The target is a bacterial transcription factor zinc-finger domain-containing protein.

Target sequence: MSHQTESEEEYFLRQEIEKKREAVKKRQSELAEEERERLKELHWMRCAKCGAELHEVVFNGVKVDKCFSCGGVYLDDGELEQLVGKPGWFESMSRLFR

Starting minibinder: GKRYVIWERSIGGIKIVLYPDYGDDGEDNYIFVFYFPKLKFHIAVNFPANDENAIEKIEKAIKIFLEEIKKLQ

All structures and effects on binding here are a prediction model's presumably reasonable guesses, not measurements.

## Trial 1

Q: Ile64, in the binder's helix, rests against target Leu80 and Val84. Is Ile64→Gln likely to harm binding?

A: No, it is predicted to be neutral, and the starting design remains the incumbent. Glutamine keeps the Val84 contact and loses Leu80, suggesting that this position need not be hydrophobic.

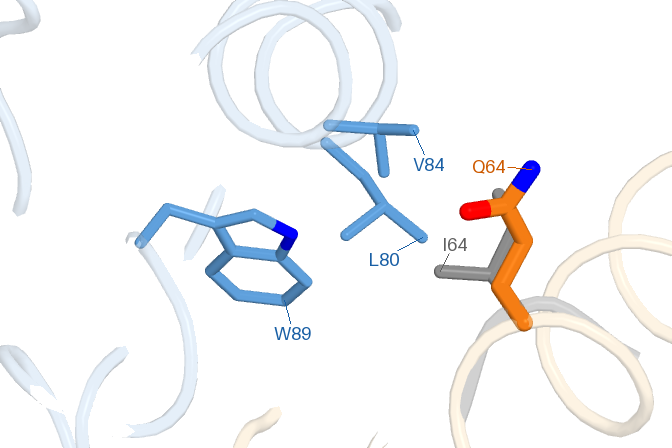
Ile64→Gln, with the old side chain in gray, the new in orange, and target Leu80, Val84 and Trp89 in blue. Dashes in these pictures mark polar contacts in a single prediction; the text goes by what most predictions agree on, which may be fewer bonds.

## Trial 2

Q: Glu27, in a binder loop, only grazes target Arg36. Gain, loss or no change from Glu27→Lys?

A: No change is predicted, so the incumbent stays. Lysine also just brushes Arg36, probably too lightly for the charge reversal to matter.

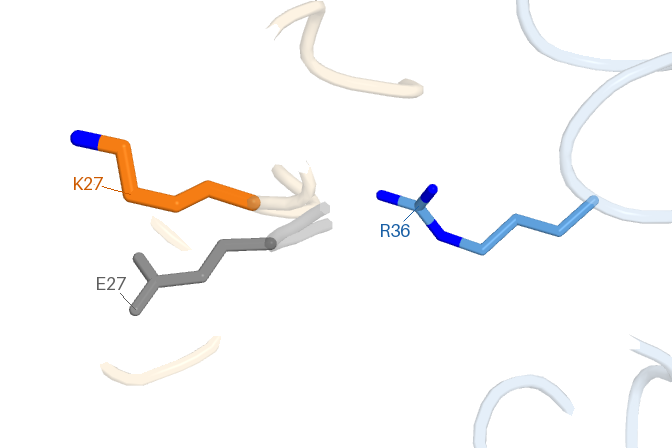
Glu27→Lys beside target Arg36.

## Trial 3

Q: Ile69, in the binder's helix, lies against target Phe90. Is complex formation favoured or disfavoured by Ile69→Phe?

A: Favoured, in the prediction, and Phe69 joins the incumbent. The new ring hardly meets Phe90, while elsewhere binder His42 gains contact with target Lys49 and a hydrogen bond to target Tyr74. The benefit may be indirect, since the ring's own contacts do not explain it.

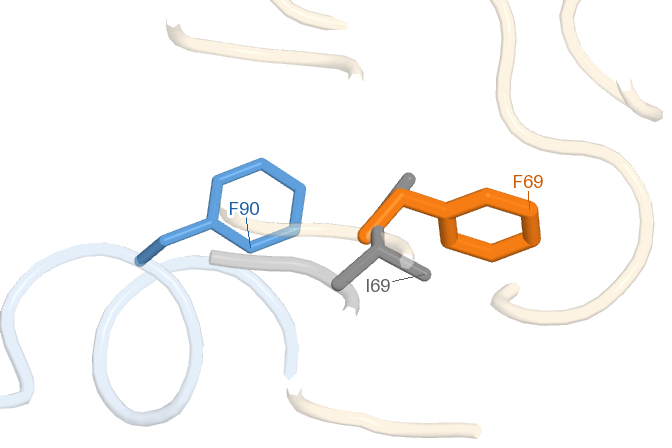
Ile69→Phe beside target Phe90.

## Trial 4

Q: Phe65, in the binder's helix, nestles among target Leu80, Trp89 and Phe90. Is Phe65→Asn likely to harm binding?

A: Yes, the predicted harm is large, and Phe65 stays. Asparagine only skims target Val84 and Trp89. A small polar amide probably cannot replace a ring that fits this hydrophobic patch.

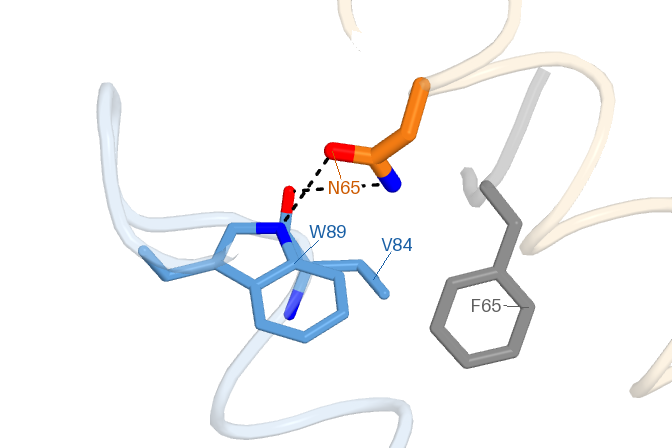
Phe65→Asn with target Val84 and Trp89, the old binder laid onto the new pose.

## Trial 5

Q: Tyr30, on the binder's third strand, contacts target Arg21 and Val24. Gain, loss or no change from Tyr30→Phe?

A: No change is expected, and the incumbent stands. Phenylalanine keeps both contacts, which suggests that the hydroxyl adds little.

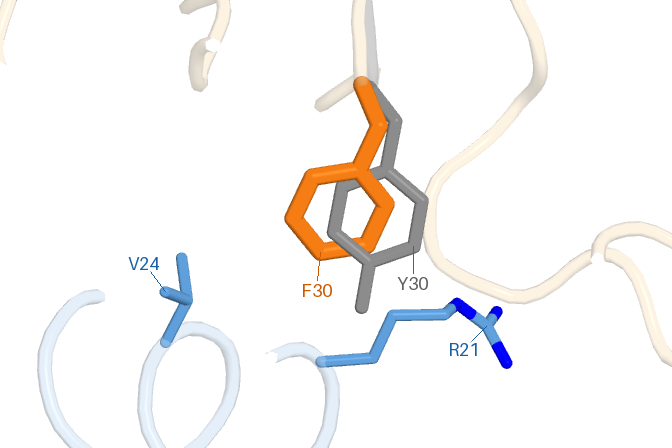
Tyr30→Phe with target Arg21 and Val24.

## Trial 6

Q: Trp7, on the binder's first strand, touches target Leu13, Glu16 and Lys20 and hydrogen-bonds to Glu16. Does Trp7→Leu favour or disfavour complex formation?

A: Neither; predicted binding is about the same, and the mutation is not adopted. Leucine meets target Glu16, Ile17 and Lys20. Nonpolar contact with Ile17 may offset the loss of Leu13 and the hydrogen bond.

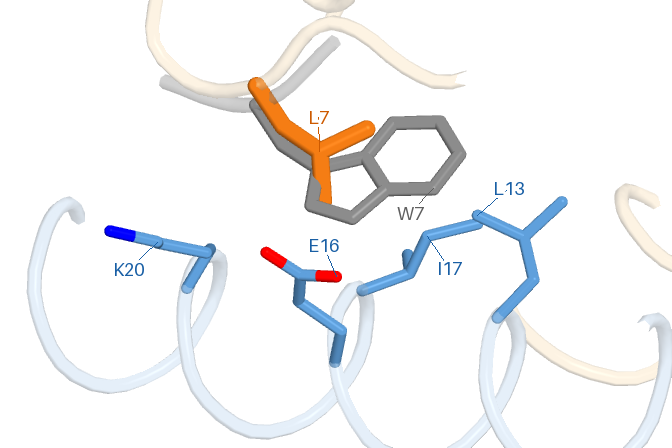
Trp7→Leu with target Leu13, Glu16, Ile17 and Lys20.

## Trial 7

Q: Ala44, on the binder's fourth strand, forms backbone hydrogen bonds with target Val73 and Leu75 and touches Tyr74 between them. Is Ala44→Ile likely to harm binding?

A: Yes, it is predicted to be harmful and is dropped. Isoleucine keeps those interactions and adds target Lys49 and Gly72, but the binder shifts, and its Arg3 loses hydrogen bonds to target His43 and Arg46. The branched side chain probably needs more room than the paired strands allow.

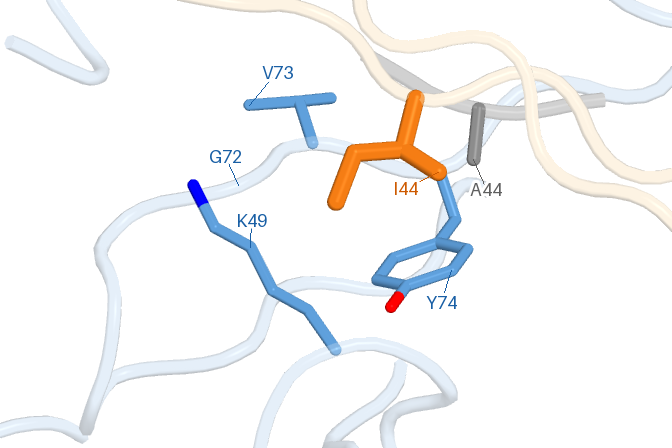
Ala44→Ile with target Lys49, Gly72, Val73 and Tyr74.

## Trial 8

Q: Ala54, in the binder's helix, scarcely reaches target Arg21. Gain, loss or no change from Ala54→Ile?

A: No change is computed, so alanine stays. Isoleucine makes fuller contact with Arg21, but leaning on a flexible, charged side chain may be worth little.

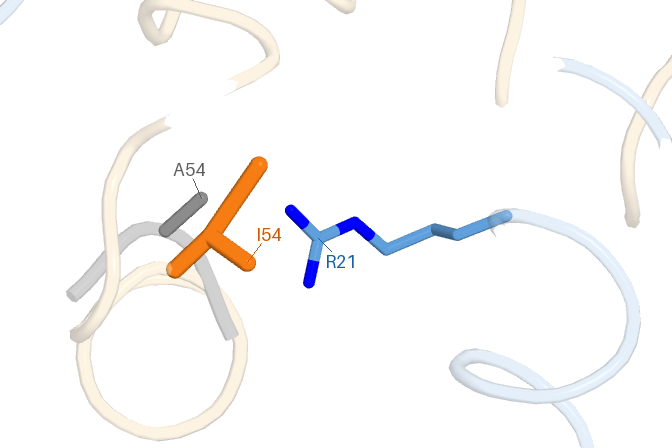
Ala54→Ile beside target Arg21.

## Trial 9

Q: Arg3, in a binder loop, hydrogen-bonds to the target backbone at His43 and Arg46 and touches His43 and Ala48. On the binder's strands, Tyr30 meets target Arg21 and Val24, while Ala44 pairs with target Val73 and Leu75 and touches Tyr74. Do Arg3→Phe, Tyr30→Phe and Ala44→Gly together favour or disfavour the complex?

A: They are predicted to favour it, and all three enter the incumbent. Phe3 lies against target His43, Arg46, Cys47 and Ala48, with a backbone hydrogen bond to Ala48. Phe30 adds target Lys25, and Gly44 keeps the strand pairing but loses Tyr74. A ring at position 3 may suit this target loop, though no single mutation can be credited.

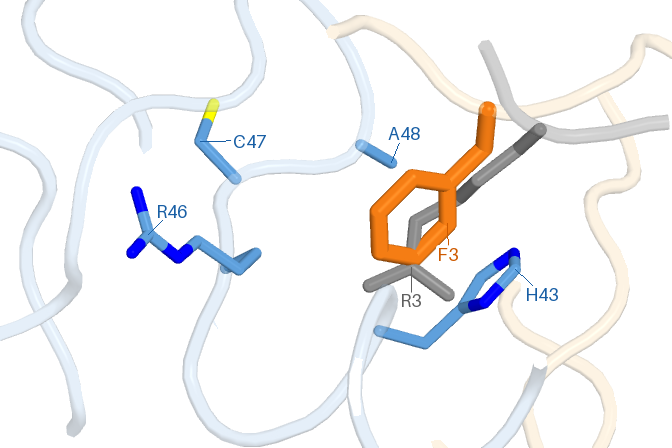
Arg3→Phe with target His43, Arg46, Cys47 and Ala48.

## Trial 10

Q: Phe36, on the binder's third strand, sits against target Phe90. Is Phe36→Glu likely to harm binding?

A: Yes, weaker binding is predicted, and Phe36 stays. Glutamate finds no lasting partner on the target, and binder Leu39 also loses Phe90. A carboxylate probably disrupts the nonpolar cluster around that ring.

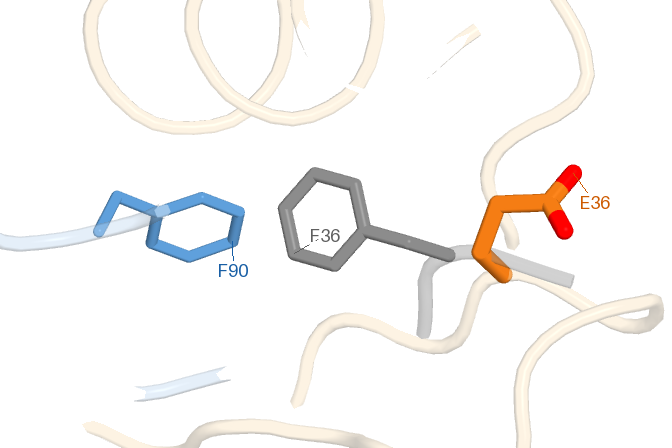
Phe36→Glu with target Phe90.

## Trial 11

Q: Ile64, in the binder's helix, still contacts target Leu80 and Val84. Gain, loss or no change from Ile64→Glu?

A: No change is predicted, and the incumbent holds. Like glutamine, glutamate keeps only Val84. The position probably lies at the rim of the hydrophobic patch, where a polar tip can reach water.

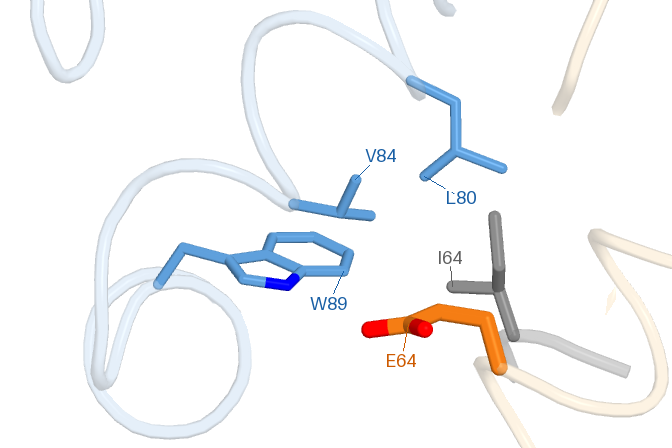
Ile64→Glu with target Leu80, Val84 and Trp89.

## Trial 12

Q: Phe32, on the binder's third strand, touches target Ile17. In binder loops, Leu39 contacts target Phe90, and the backbones of Leu39 and Ala49 hydrogen-bond to target Arg98 and Arg21, respectively. Is complex formation favoured or disfavoured by Phe32→Tyr, Leu39→Arg and Ala49→Leu together?

A: Neither, as modelled, and none is kept. Tyr32 only brushes Ile17, and Arg39 gives up Phe90 and sits near the like-charged Arg98. Leu49 keeps its hydrogen bond and adds target Lys25. The effects may cancel, or each may be small.

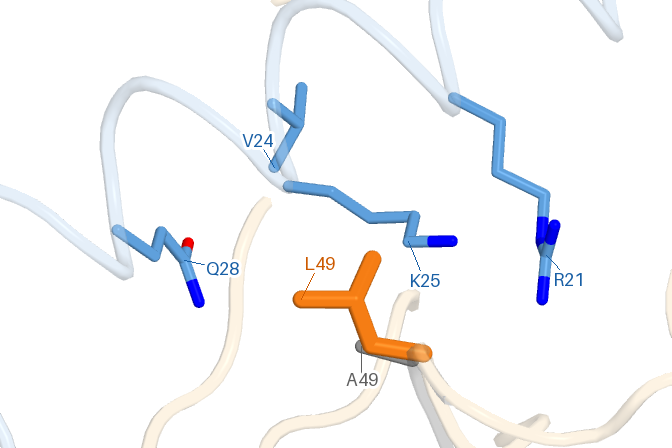
Ala49→Leu with target Arg21, Val24, Lys25 and Gln28.

## Trial 13

Q: Pro20, on the binder's second strand, grazes target Gln28 and His43. Binder loop residue Asp28 touches Gln28 and forms a salt bridge with target Arg36, while binder Phe65 meets target Leu80, Trp89 and Phe90. Are Pro20→Gln, Asp28→Thr and Phe65→Trp together likely to harm binding?

A: Yes, the predicted loss is large, and all are dropped. Gln20 just reaches target Val24 and Arg27, Thr28 loses the salt bridge and only skims Gln28, and Trp65 keeps the old ring's partners. The missing charge pair or the bulkier ring could be responsible, but the mutations' effects cannot be separated.

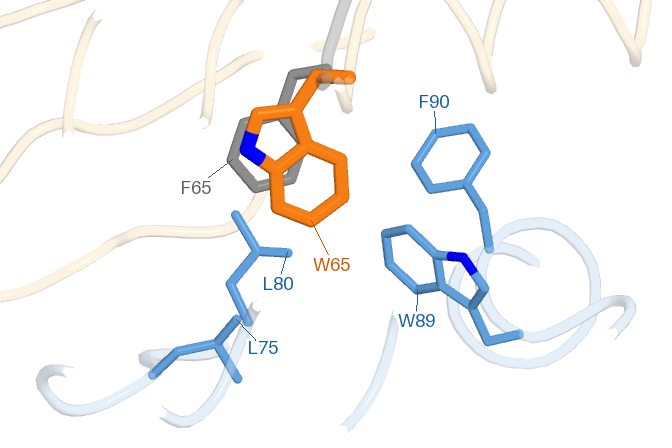
Phe65→Trp with target Leu75, Leu80, Trp89 and Phe90.

## Trial 14

Q: Ile16, on the binder's second strand, makes no consistent contact with the target. In the binder's helix, Ile58 brushes target Ile17, and Phe65 lies against target Leu80, Trp89 and Phe90. Gain, loss or no change from Ile16→Val, Ile58→Leu and Phe65→Leu?

A: A loss is predicted, so the incumbent stays. Val16 remains uninvolved, Leu58 grazes target Leu13 and Ile17, and Leu65 keeps Trp89 and Phe90 but misses Leu80. Underfilling that patch would agree with the Phe65→Asn result, although the other mutations may contribute.

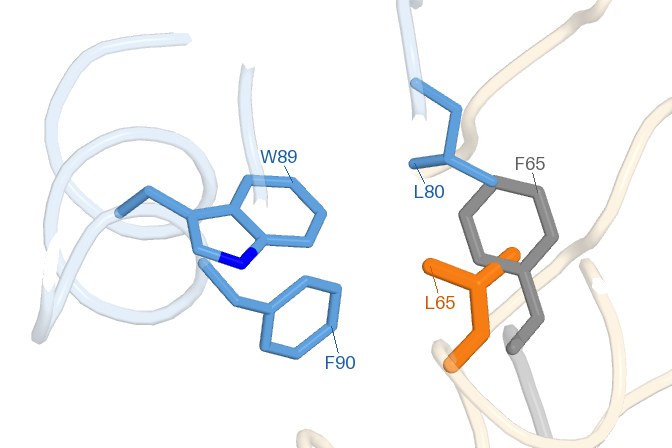
Phe65→Leu with target Leu80, Trp89 and Phe90.

## Trial 15

Q: Phe32 reaches from the binder's third strand to target Ile17. Is complex formation favoured or disfavoured by Phe32→Val?

A: Disfavoured, in the prediction, and Phe32 stays. Valine makes no lasting contact, binder Trp7 also loses Ile17, and binder Arg9 loses its salt bridge to target Glu16. Valine is probably too short, whereas tyrosine, tolerated alongside other mutations, preserves the ring's bulk.

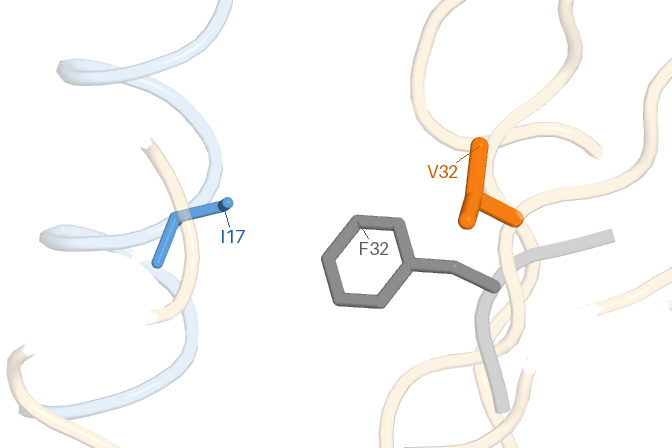
Phe32→Val with target Ile17.

## Trial 16

Q: Trp7, on the binder's first strand, now touches target Leu13, Glu16, Ile17 and Lys20 and hydrogen-bonds to Glu16. Is Trp7→Leu likely to harm binding in this incumbent?

A: No, it is predicted to be beneficial, and Leu7 is adopted. Leucine contacts Glu16, Ile17 and Lys20, just as in the neutral trial 6, so its contacts do not explain the gain. The incumbent now carries Phe3, Phe30 and Gly44, which suggests that the mutation's value depends on its background.

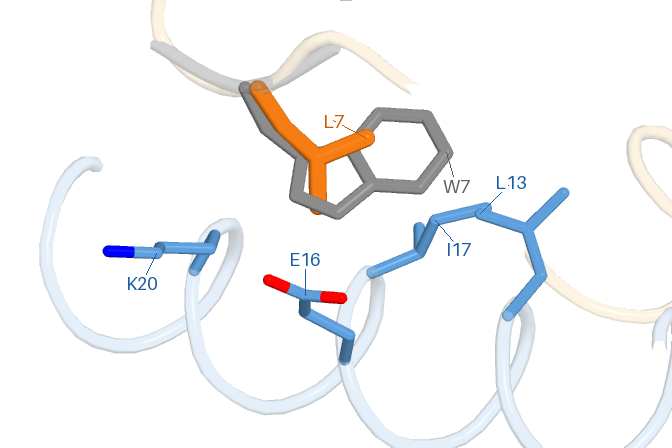
Trp7→Leu with target Leu13, Glu16, Ile17 and Lys20.

## Trial 17

Q: Tyr22, in a binder loop, sits among target Gln28, Leu31, Leu39, Lys40 and His43. Phe47, on the binder's fourth strand, touches target Arg21, and Lys70, in the binder's helix, forms a salt bridge with target Glu6. Gain, loss or no change from Tyr22→Gln, Phe47→Tyr and Lys70→Thr?

A: A loss is expected, and none is kept. Gln22 retains only faint contact with Lys40, Tyr47 meets target Asp77 instead of Arg21, and Thr70 loses touch with the target. Removing the well-surrounded ring or the salt bridge may explain this, but neither is tested alone.

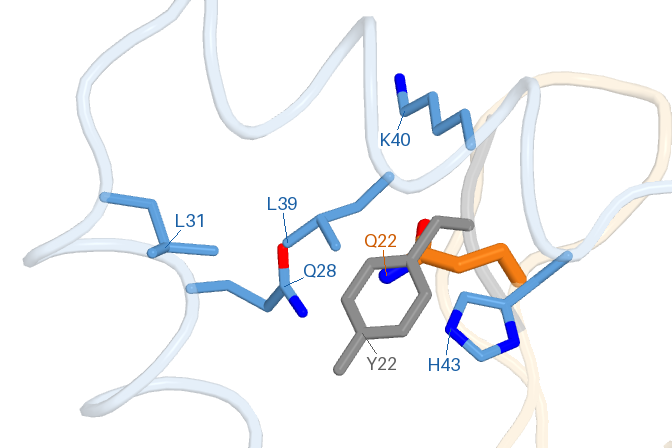
Tyr22→Gln with target Gln28, Leu31, Leu39, Lys40 and His43.

## What the target wants

The best design is the incumbent from trial 16, carrying Arg3→Phe, Trp7→Leu, Tyr30→Phe, Ala44→Gly and Ile69→Phe. It is predicted to bind far better than the start, through a confidently modelled interface.

Final sequence: GKFYVILERSIGGIKIVLYPDYGDDGEDNFIFVFYFPKLKFHIGVNFPANDENAIEKIEKAIKIFLEEFKKLQ

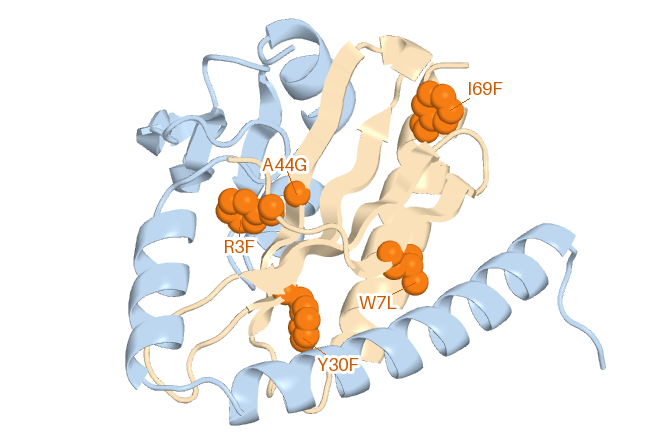
The final complex, with the target in pale blue, the binder in pale orange and side chains that differ from the start as orange spheres.

The predictions favour a binder whose residues 42, 44 and 46 pair through their backbones with target Val73, Leu75 and Asp77, with a small residue, glycine or alanine, at 44. They also favour phenylalanine at binder positions 65 and 36, covering the target's Leu80, Trp89 and Phe90 patch. Around target Ile17, they favour an aromatic ring at binder position 32 and, in the final background, leucine at 7.

Support for binder Phe3, Tyr22 and the salt bridges from Asp28 and Lys70 comes only from combined mutations, and the predicted benefit of Phe69 has no clear structural cause. Binder positions 27, 30, 54 and 64 tolerate the single substitutions tried. The predictions argue against bulk at 44, negative charge at 36, a short side chain at 32 and, especially, a small polar residue at 65, where every design that replaces phenylalanine fares worse.